Our target is Lar, a restriction alleviation protein from Eubacteriales, or possibly one domain of it. The site we are looking at is a stretch of strands with exposed hydrophobic side chains, bordered by a bit of helix and by loops rich in acidic residues.

Here is the target: MEIYEMIDLQDCPRCLGPSLLEEVDHGFYVTCMDCGCQSATFRYNNDEDKLEAAKKTAELWNTGKVIYTGYGD

And here is the starting binder, an antibody Fv: VH: QVQLVQSGAEVKKPGASVKVSCKASGYRFTYYVIHWVRQAPGQGLEWMGYILPENGYTKYNEKFKGKATMTSDTSASTAYMELSSLRSDDTAVYYCARWPLLSLKSVYWGQGTTVTVSS VL: DIVMTQSPSTLSASVGDRVTITCKASQSAGRNLAWYQQKPGKAPKLLISDATSLQSGVPSRFSGSGSGTEFTLTISSLQPDDFATYFCQQNPGQRVTFGQGTKLEIK

Backbone model:
Amino acid sequence: MEIYEMIDLQDCPRCLGPSLLEEVDHGFYVTCMDCGCQSATFRYNNDEDKLEAAKKTAELWNTGKVIYTGYGD
Amino acid sequence: QVQLVQSGAEVKKPGASVKVSCKASGYRFTYYVIHWVRQAPGQGLEWMGYILPENGYTKYNEKFKGKATMTSDTSASTAYMELSSLRSDDTAVYYCARWPLLSLKSVYWGQGTTVTVSS
Amino acid sequence: DIVMTQSPSTLSASVGDRVTITCKASQSAGRNLAWYQQKPGKAPKLLISDATSLQSGVPSRFSGSGSGTEFTLTISSLQPDDFATYFCQQNPGQRVTFGQGTKLEIK
């Protein structure tokens, strides 16, 4: 089962637009496809920790913990 | 290894339409946005928009709303960009590309598709 | 939208020269700026991401600097393979813009 299938993301906490989980440099963040808000990045060291990093990232997003509010801020 | 392979060159008359394809391989197609970028002869690069195959979400550069339509077929791992009501100034090379929305650390380009619009 | 303005539009130089290309953003881009090299008939090739991060396989004579609104690409000792067009790209999420390009020609 892919990590993306095991992760539930709520819509953007700022604008309710669709959200996207992205992986870069052994880390995950969530961003809004409409307004560009993003969560903090959780990194992992080993492949076995990859799912946990993704879940922590989703938890930040789903509880509204945004660190950038996107364009125009 | 990630590859984006585009359809071949097209020659069209004004008023026609064209559909360019971009076949992806080497990754899970549905979870990464595909950008479309055009380059007119002798000119710079111009971002047209992107599509997320997973849910069909699209974002267009306002300049291309009504001109370009982006779609995808997840079973074929292929993104499409259709241009309607072609004019001579739509003559360009059209690229598909994959890069994350907030990072440019993983960037992959298709080879480009030349579209020529002439009477 | 952020407008990216490159200078110069055309640069003539000789093998061995040190060259500098500048990209100015109309609004702060932070460090979300990339540099590309493009040769005729080819797709752009990413040289530098995040303003300063050299991509794997790119010669160390290429370097990037800057943040906010002004960014530079430097080639410390120009080689024959470096004659090409160079573009900057900023990517602050959903609004992607490119500089108009700088053509680097043999003097």

Numbering runs sequentially along each chain; binder residues carry a VH or VL label, and unlabelled residues are the target's. Every structure and outcome here is computed, so a prediction, rather than an assay, decides each comparison.

## Round 1: VH Leu52Phe

We begin in CDR-H2, where VH Leu52 rests against the target's Leu20 and Met33, and we make it phenylalanine. Against the target, this form is predicted to perform far worse than the starting design. No reliable pose emerges, but since both side chains are hydrophobic, the ring's size or shape is the likely problem.

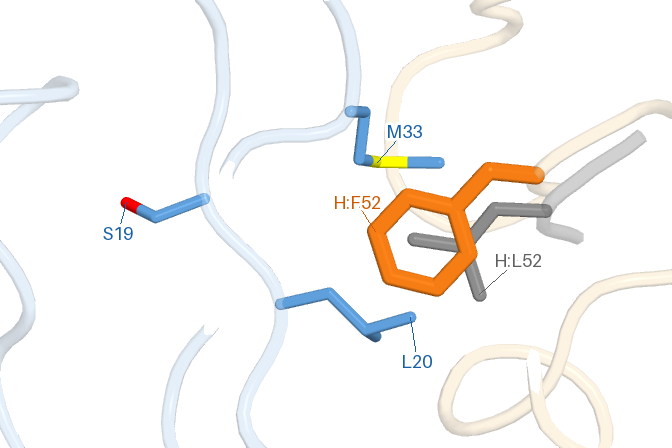
VH Leu52Phe beside Ser19, Leu20 and Met33, with the old side chain gray, the new one orange and the target's residues blue. Each close-up shows one of several predicted models, with close polar atoms joined by dashes; a bond that most other predictions lack is treated as absent in the text.

## Round 2: VH Tyr57Leu and VH Lys105Tyr

VH Tyr57 lies against Pro18 and Met33 and hydrogen-bonds to Asp34, while VH Lys105, in CDR-H3, touches Val24. Leucine and tyrosine, placed at these respective positions, shift predicted binding very unfavorably. The complex is too uncertain to inspect, and we cannot divide the blame.

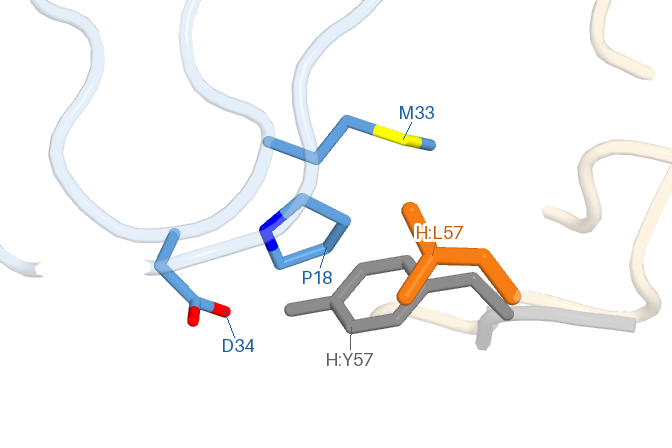
VH Tyr57Leu, overlaid on the earlier pose, with Pro18, Met33 and Asp34.

## Round 3: VH Tyr31Met and VH Tyr50Leu

Two tyrosines change here. VH Tyr31, in CDR-H1, contacts Glu2 and Tyr4 and hydrogen-bonds to Glu5; VH Tyr50, in CDR-H2, presses on Met33 and bonds to its backbone. In this variant, modelled binding is far weaker than at the start, with no dependable pose. Neither replacement has a ring or a hydroxyl, so either could be responsible.

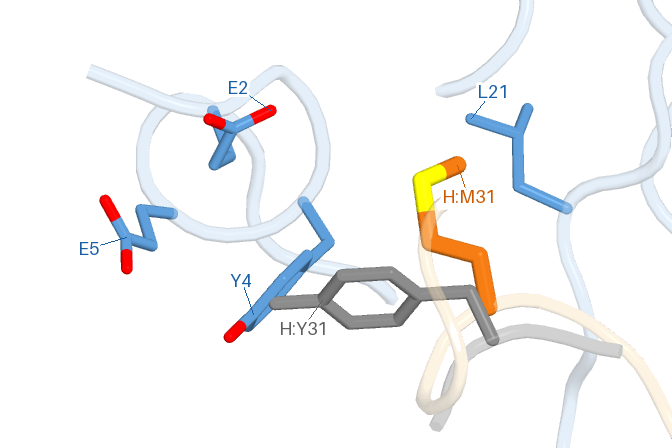
VH Tyr31Met with the target's Glu2, Tyr4, Glu5 and Leu21.

## Round 4: VH Leu101Phe and VL Pro92Leu

VH Leu101, in CDR-H3, sits among Leu20, Glu22 and Thr31, its backbone bonded to Glu22. VL Pro92, in CDR-L3, has no lasting target contact. Computationally, the binder carrying both mutations compares very unfavorably with the start. Its placement is unresolved; the ring may crowd the strands, or losing proline may loosen CDR-L3.

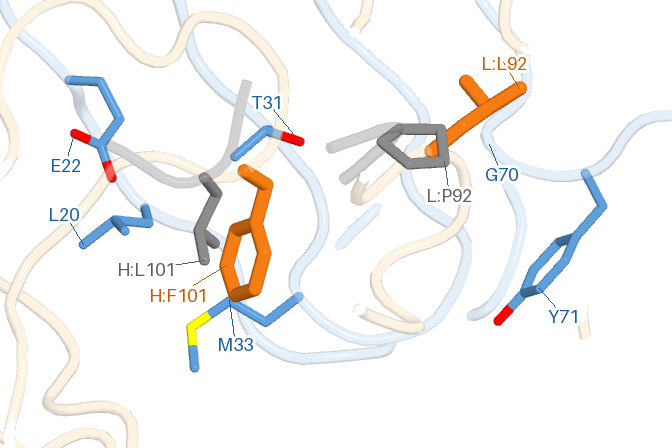
VH Leu101Phe and VL Pro92Leu with Leu20, Glu22, Thr31, Met33, Gly70 and Tyr71.

## Round 5: VH Arg28Thr and VH Trp99Phe

VH Arg28, in CDR-H1, forms a salt bridge with Glu2, whereas VH Trp99 makes no steady contact with the target. After these mutations, we expect a large loss in affinity. We have no trustworthy structure, but threonine cannot keep the charge pair, and the tryptophan might support CDR-H3 from within.

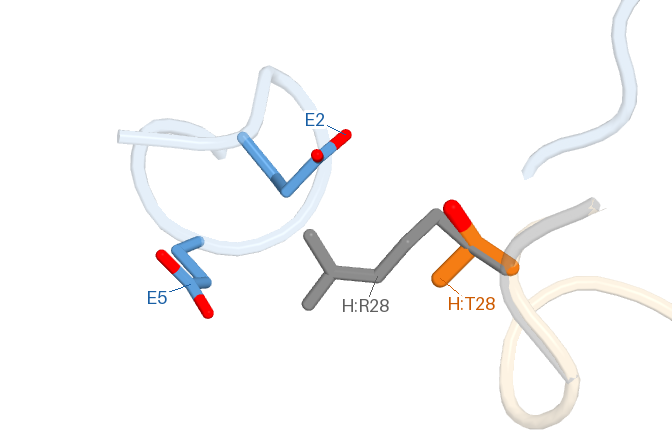
VH Arg28Thr, superimposed on the earlier pose, near Glu2 and Glu5.

## Round 6: VL Gln94Thr

In CDR-L3, VL Gln94 hydrogen-bonds to the backbone of Cys32 and Met33 and touches Gly36 and Tyr71. The predicted effect of threonine here is about neutral. It leans on Met33 and bonds to the Asp34 backbone, while VH Leu101 also reaches Met33. One set of contacts apparently pays for the other, and we keep the starting design.

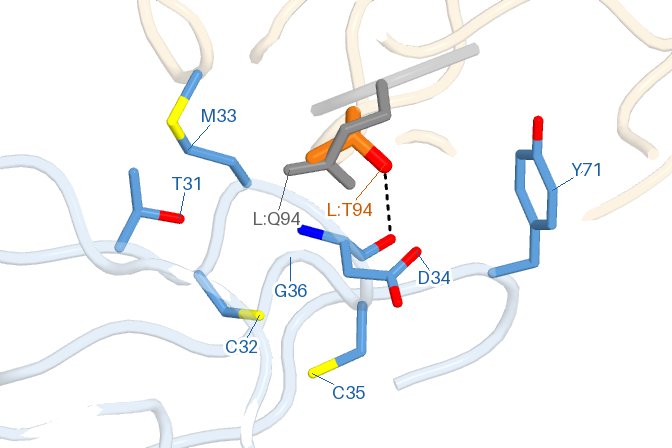
VL Gln94Thr beside the target's Thr31 through Gly36 and Tyr71.

## Round 7: VH Tyr31Asp and VH Tyr32His

Back in CDR-H1, VH Tyr31 meets Glu2, Tyr4 and Glu5, and VH Tyr32 only grazes Tyr4. The form with aspartate and histidine performs worse in the prediction than the best design so far. Its pose is uncertain. An acid near two glutamates could be repelled, though this pair of mutations cannot establish that.

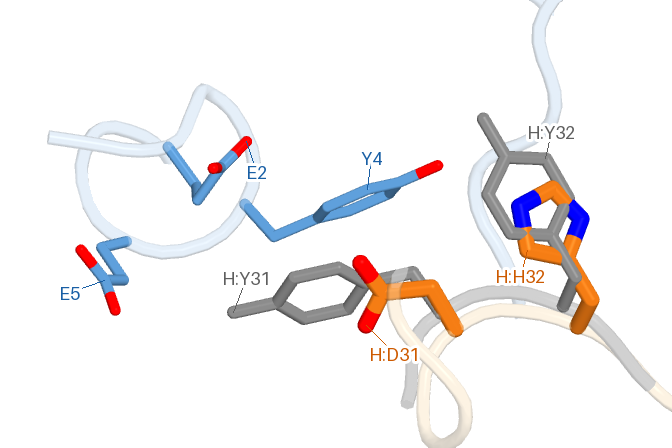
VH Tyr31Asp and VH Tyr32His with Glu2, Tyr4 and Glu5.

## Round 8: VH Tyr57Asn

Now VH Tyr57 changes alone, at its station by Pro18, Met33 and Asp34. Asparagine, placed in the best design so far, shifts computed binding sharply for the worse. No clear pose results, but a small amide probably cannot cover proline and methionine as a broad ring does.

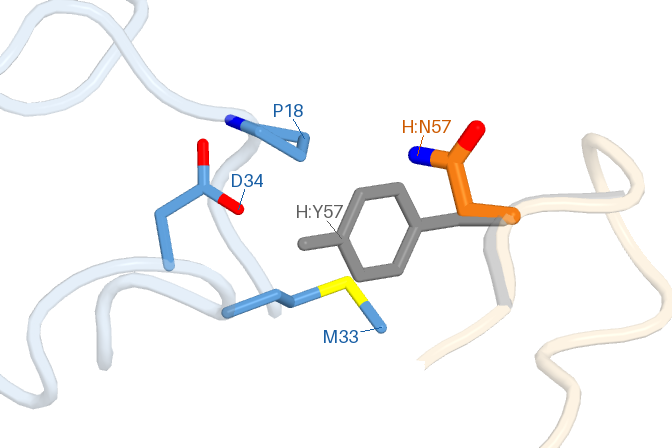
VH Tyr57Asn, laid over the earlier pose, with Pro18, Met33 and Asp34.

## Round 9: VH Arg28Thr and VH Leu52Asn

VH Arg28 pairs with Glu2, and VH Leu52 covers Leu20 and Met33. In the variant with threonine and asparagine, predicted binding is far weaker than in the best design so far. Without a credible pose, we can only suspect the missing charge, a polar group facing a greasy patch, or both.

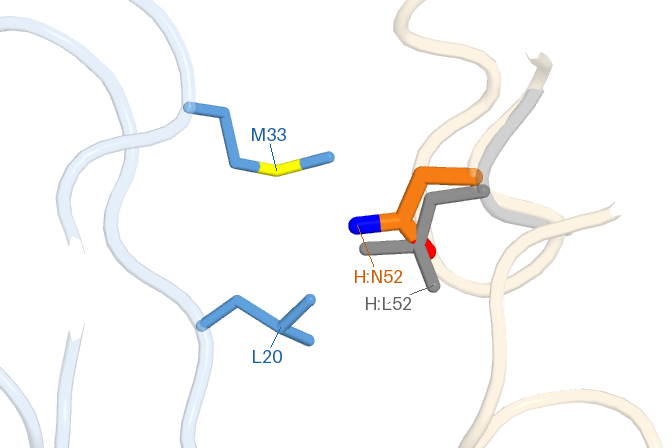
VH Leu52Asn, set on the earlier pose, beside Leu20 and Met33.

## Round 10: VH Pro100Lys

VH Pro100 sits against Val24 and restricts the backbone of CDR-H3. Computationally, the binder carrying lysine here binds much less favorably than the best design so far. Its contacts cannot be read reliably, but proline's rigidity may be what holds the neighboring leucines against the strands.

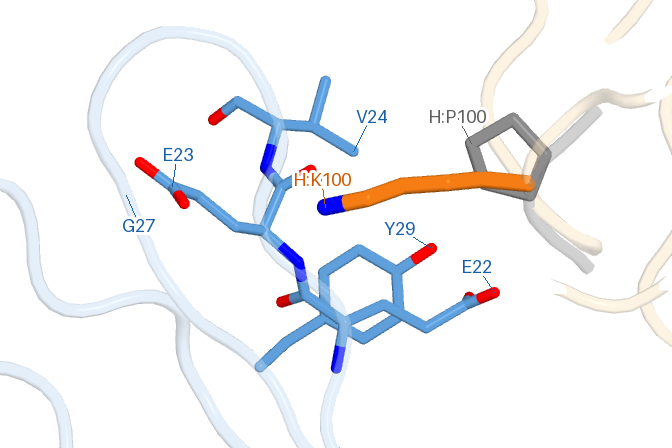
VH Pro100Lys, overlaid on the earlier pose, with Glu22, Glu23, Val24, Gly27 and Tyr29.

## Round 11: VL Ala29Ile

VL Ala29, in CDR-L1, has no regular partner on the target. After the change to isoleucine, expected affinity is roughly level with the best design so far. The new side chain just brushes Tyr71, and VL Gln94 picks up contact with Asp34. These additions seem too marginal to matter, and the mutation is set aside.

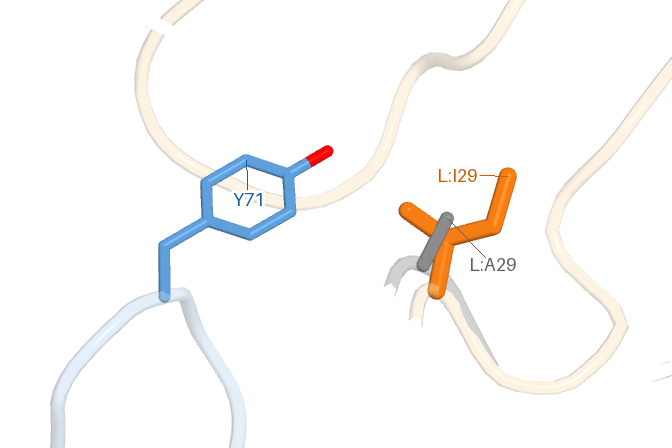
VL Ala29Ile and the target's Tyr71.

## Round 12: VH Ser103Arg

VH Ser103 is another CDR-H3 residue touching Val24. The effect of arginine on modelled binding, judged against the best design so far, is a reduction. The geometry is unsettled, though a long, charged side chain may fit poorly where a small one meets valine.

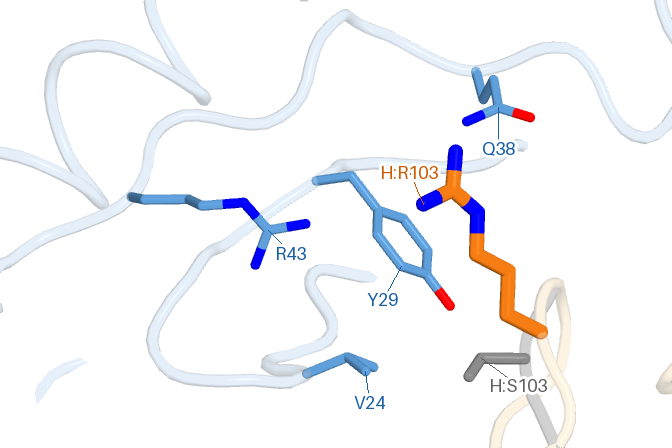
VH Ser103Arg, placed on the earlier pose, with Val24, Tyr29, Gln38 and Arg43.

## Round 13: VL Gln94His

We return to VL Gln94, with its bonds to the Cys32 and Met33 backbone and its contacts with Gly36 and Tyr71. The histidine form is predicted to perform better than the best design so far, and we carry it forward. Its ring lies against Met33, Tyr71 and Gly72. The glutamine's hydrogen bonds are gone, so improved packing is the plausible explanation.

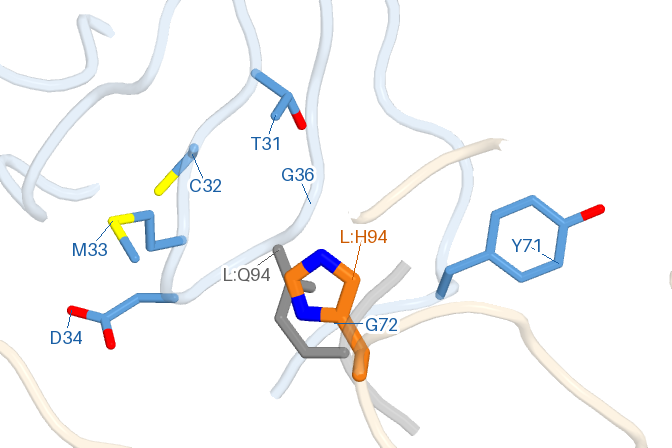
VL Gln94His among Cys32, Met33, Gly36, Tyr71 and Gly72.

## Round 14: VH Tyr32His

In this updated design, VH Tyr32 both touches and hydrogen-bonds to Tyr4. Histidine, placed here, shifts predicted binding favorably, and we keep it. It hardly reaches Tyr4, while VL Asn91 gains contact with Tyr71. The local contacts do not explain the gain, but the result suggests that aspartate was the liability in round 7, although the background differs.

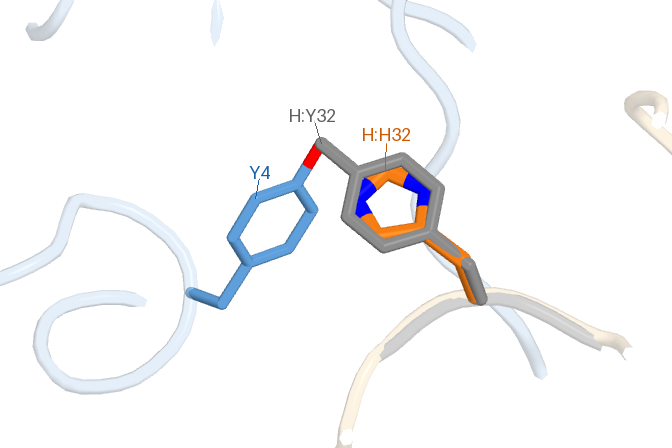
VH Tyr32His next to the target's Tyr4.

## Round 15: VH Tyr57Leu

VH Tyr57 still covers Pro18 and Met33 and bonds to Asp34. In the variant with leucine as the only change, computed binding is far weaker than in the best design so far, and no convincing pose appears. Hydrophobic character alone seems insufficient here, so the tyrosine stays.

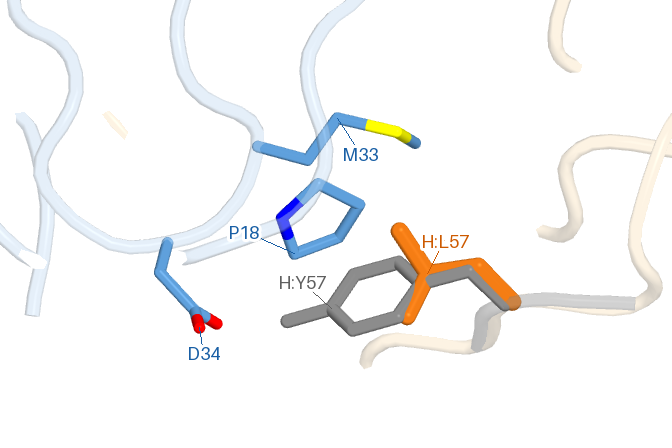
VH Tyr57Leu, superimposed on the earlier pose, beside Pro18, Met33 and Asp34.

## Round 16: VH Tyr31Arg and VH Lys59Ile

VH Tyr31 now rests on Tyr4 and Glu5. VH Lys59, in CDR-H2, bonds to the backbone of Met33 and Asp34 and forms a salt bridge with Asp73. Computationally, the binder carrying both mutations compares very unfavorably with the best design so far.

The arginine keeps contact with Tyr4 and bonds to the Leu21 backbone, but the isoleucine merely skims Met33. Elsewhere, VH Arg28 loses a salt bridge to Glu5, and hydrogen bonds vanish from VH Tyr57 to Asp34 and from VL Asn32 to Tyr71. VH Arg28 gains contact with Tyr4, and VL Ile2 with Tyr71. Losing the lysine's polar contacts may be the main cost, though neither mutation is isolated.

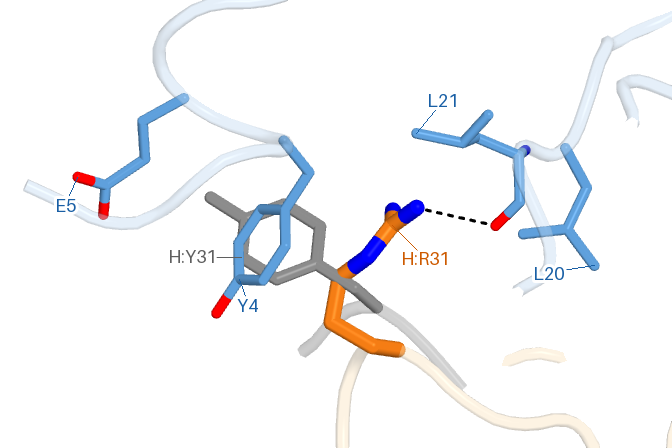
VH Tyr31Arg with Tyr4, Glu5, Leu20 and Leu21.

## Round 17: VH Tyr31Arg and VH Ser106Glu

Again we replace VH Tyr31, against Tyr4 and Glu5, this time along with VH Ser106, a CDR-H3 residue without a stable target contact. After these mutations, the binder shows a predicted gain in affinity over the best design so far, and both are kept.

The arginine again meets Tyr4 and the Leu21 backbone, and the glutamate hydrogen-bonds to the Asp25 backbone. VL His94 adds a bond to the Cys32 backbone and contact with Gly36. The polar contacts lost elsewhere in round 16 disappear here too, so they probably do not explain that drop. Suspicion falls further on VH Lys59Ile, while credit here belongs to the pair.

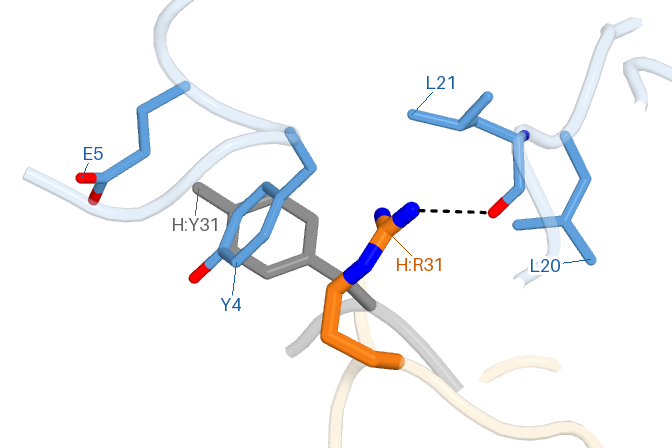
VH Tyr31Arg beside the target's Tyr4, Glu5, Leu20 and Leu21.

## Round 18: VH Tyr57Leu

VH Tyr57 now lies on Pro18 and Met33 without bonding to Asp34. The predicted effect of leucine, judged against the best design so far, is a large reduction in binding. Leucine touches the same residues, while VL Arg95 loses contact with Asp73. With the Asp34 bond already absent, the tyrosine's value probably lies in its broad, flat ring.

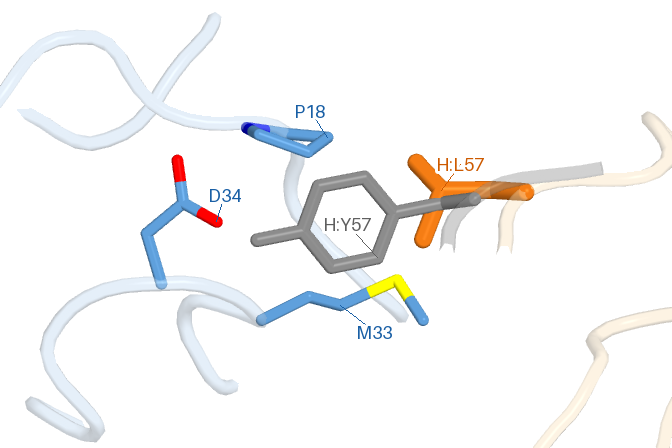
VH Tyr57Leu with Pro18, Met33 and Asp34.

## What the predictions favor

The best design overall comes from round 17. It carries VH Tyr31Arg, VH Tyr32His, VH Ser106Glu and VL Gln94His, has a confidently modelled interface, and is predicted to bind far better than the start.

Here is its sequence: VH: QVQLVQSGAEVKKPGASVKVSCKASGYRFTRHVIHWVRQAPGQGLEWMGYILPENGYTKYNEKFKGKATMTSDTSASTAYMELSSLRSDDTAVYYCARWPLLSLKEVYWGQGTTVTVSS VL: DIVMTQSPSTLSASVGDRVTITCKASQSAGRNLAWYQQKPGKAPKLLISDATSLQSGVPSRFSGSGSGTEFTLTISSLQPDDFATYFCQQNPGHRVTFGQGTKLEIK

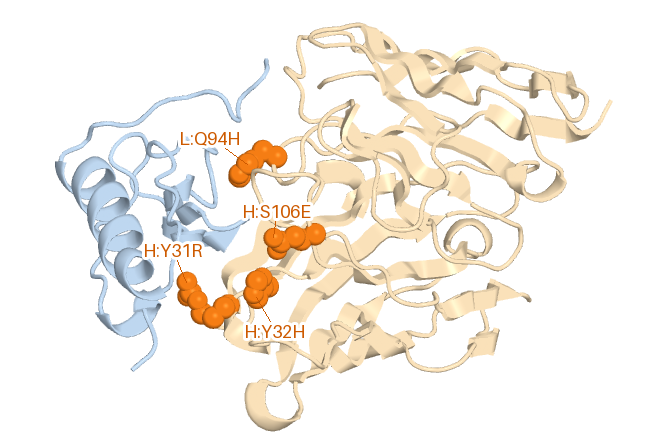
The whole final complex, with the target pale blue, the binder pale orange and the side chains that differ from the start as orange spheres.

So what does this target want? The predictions favor close hydrophobic packing around Pro18, Leu20 and Met33, with tyrosine's ring at VH 57 and leucine at VH 52, accompanied by VH Tyr50 and VH Leu101. Along the strands, they favor proline at VH 100 and a small residue at VH 103, while VH Leu101 and VH Leu102 make backbone hydrogen bonds.

Around that core, the favored design meets acids with bases, VH Arg28 at Glu2 and VH Lys105 at Asp25, and reaches the target's backbone through VH Lys59 and the jointly introduced VH Arg31 and VH Glu106. Histidine is preferred at both VL 94 and VH 32.

The clearest things to avoid are leucine or asparagine at VH 57, phenylalanine at VH 52, and long basic side chains at VH 100 or VH 103, however acidic the target looks. More tentatively, since the evidence comes from paired mutations, the predictions also discourage an acid at VH 31 and giving up the lysine at VH 59.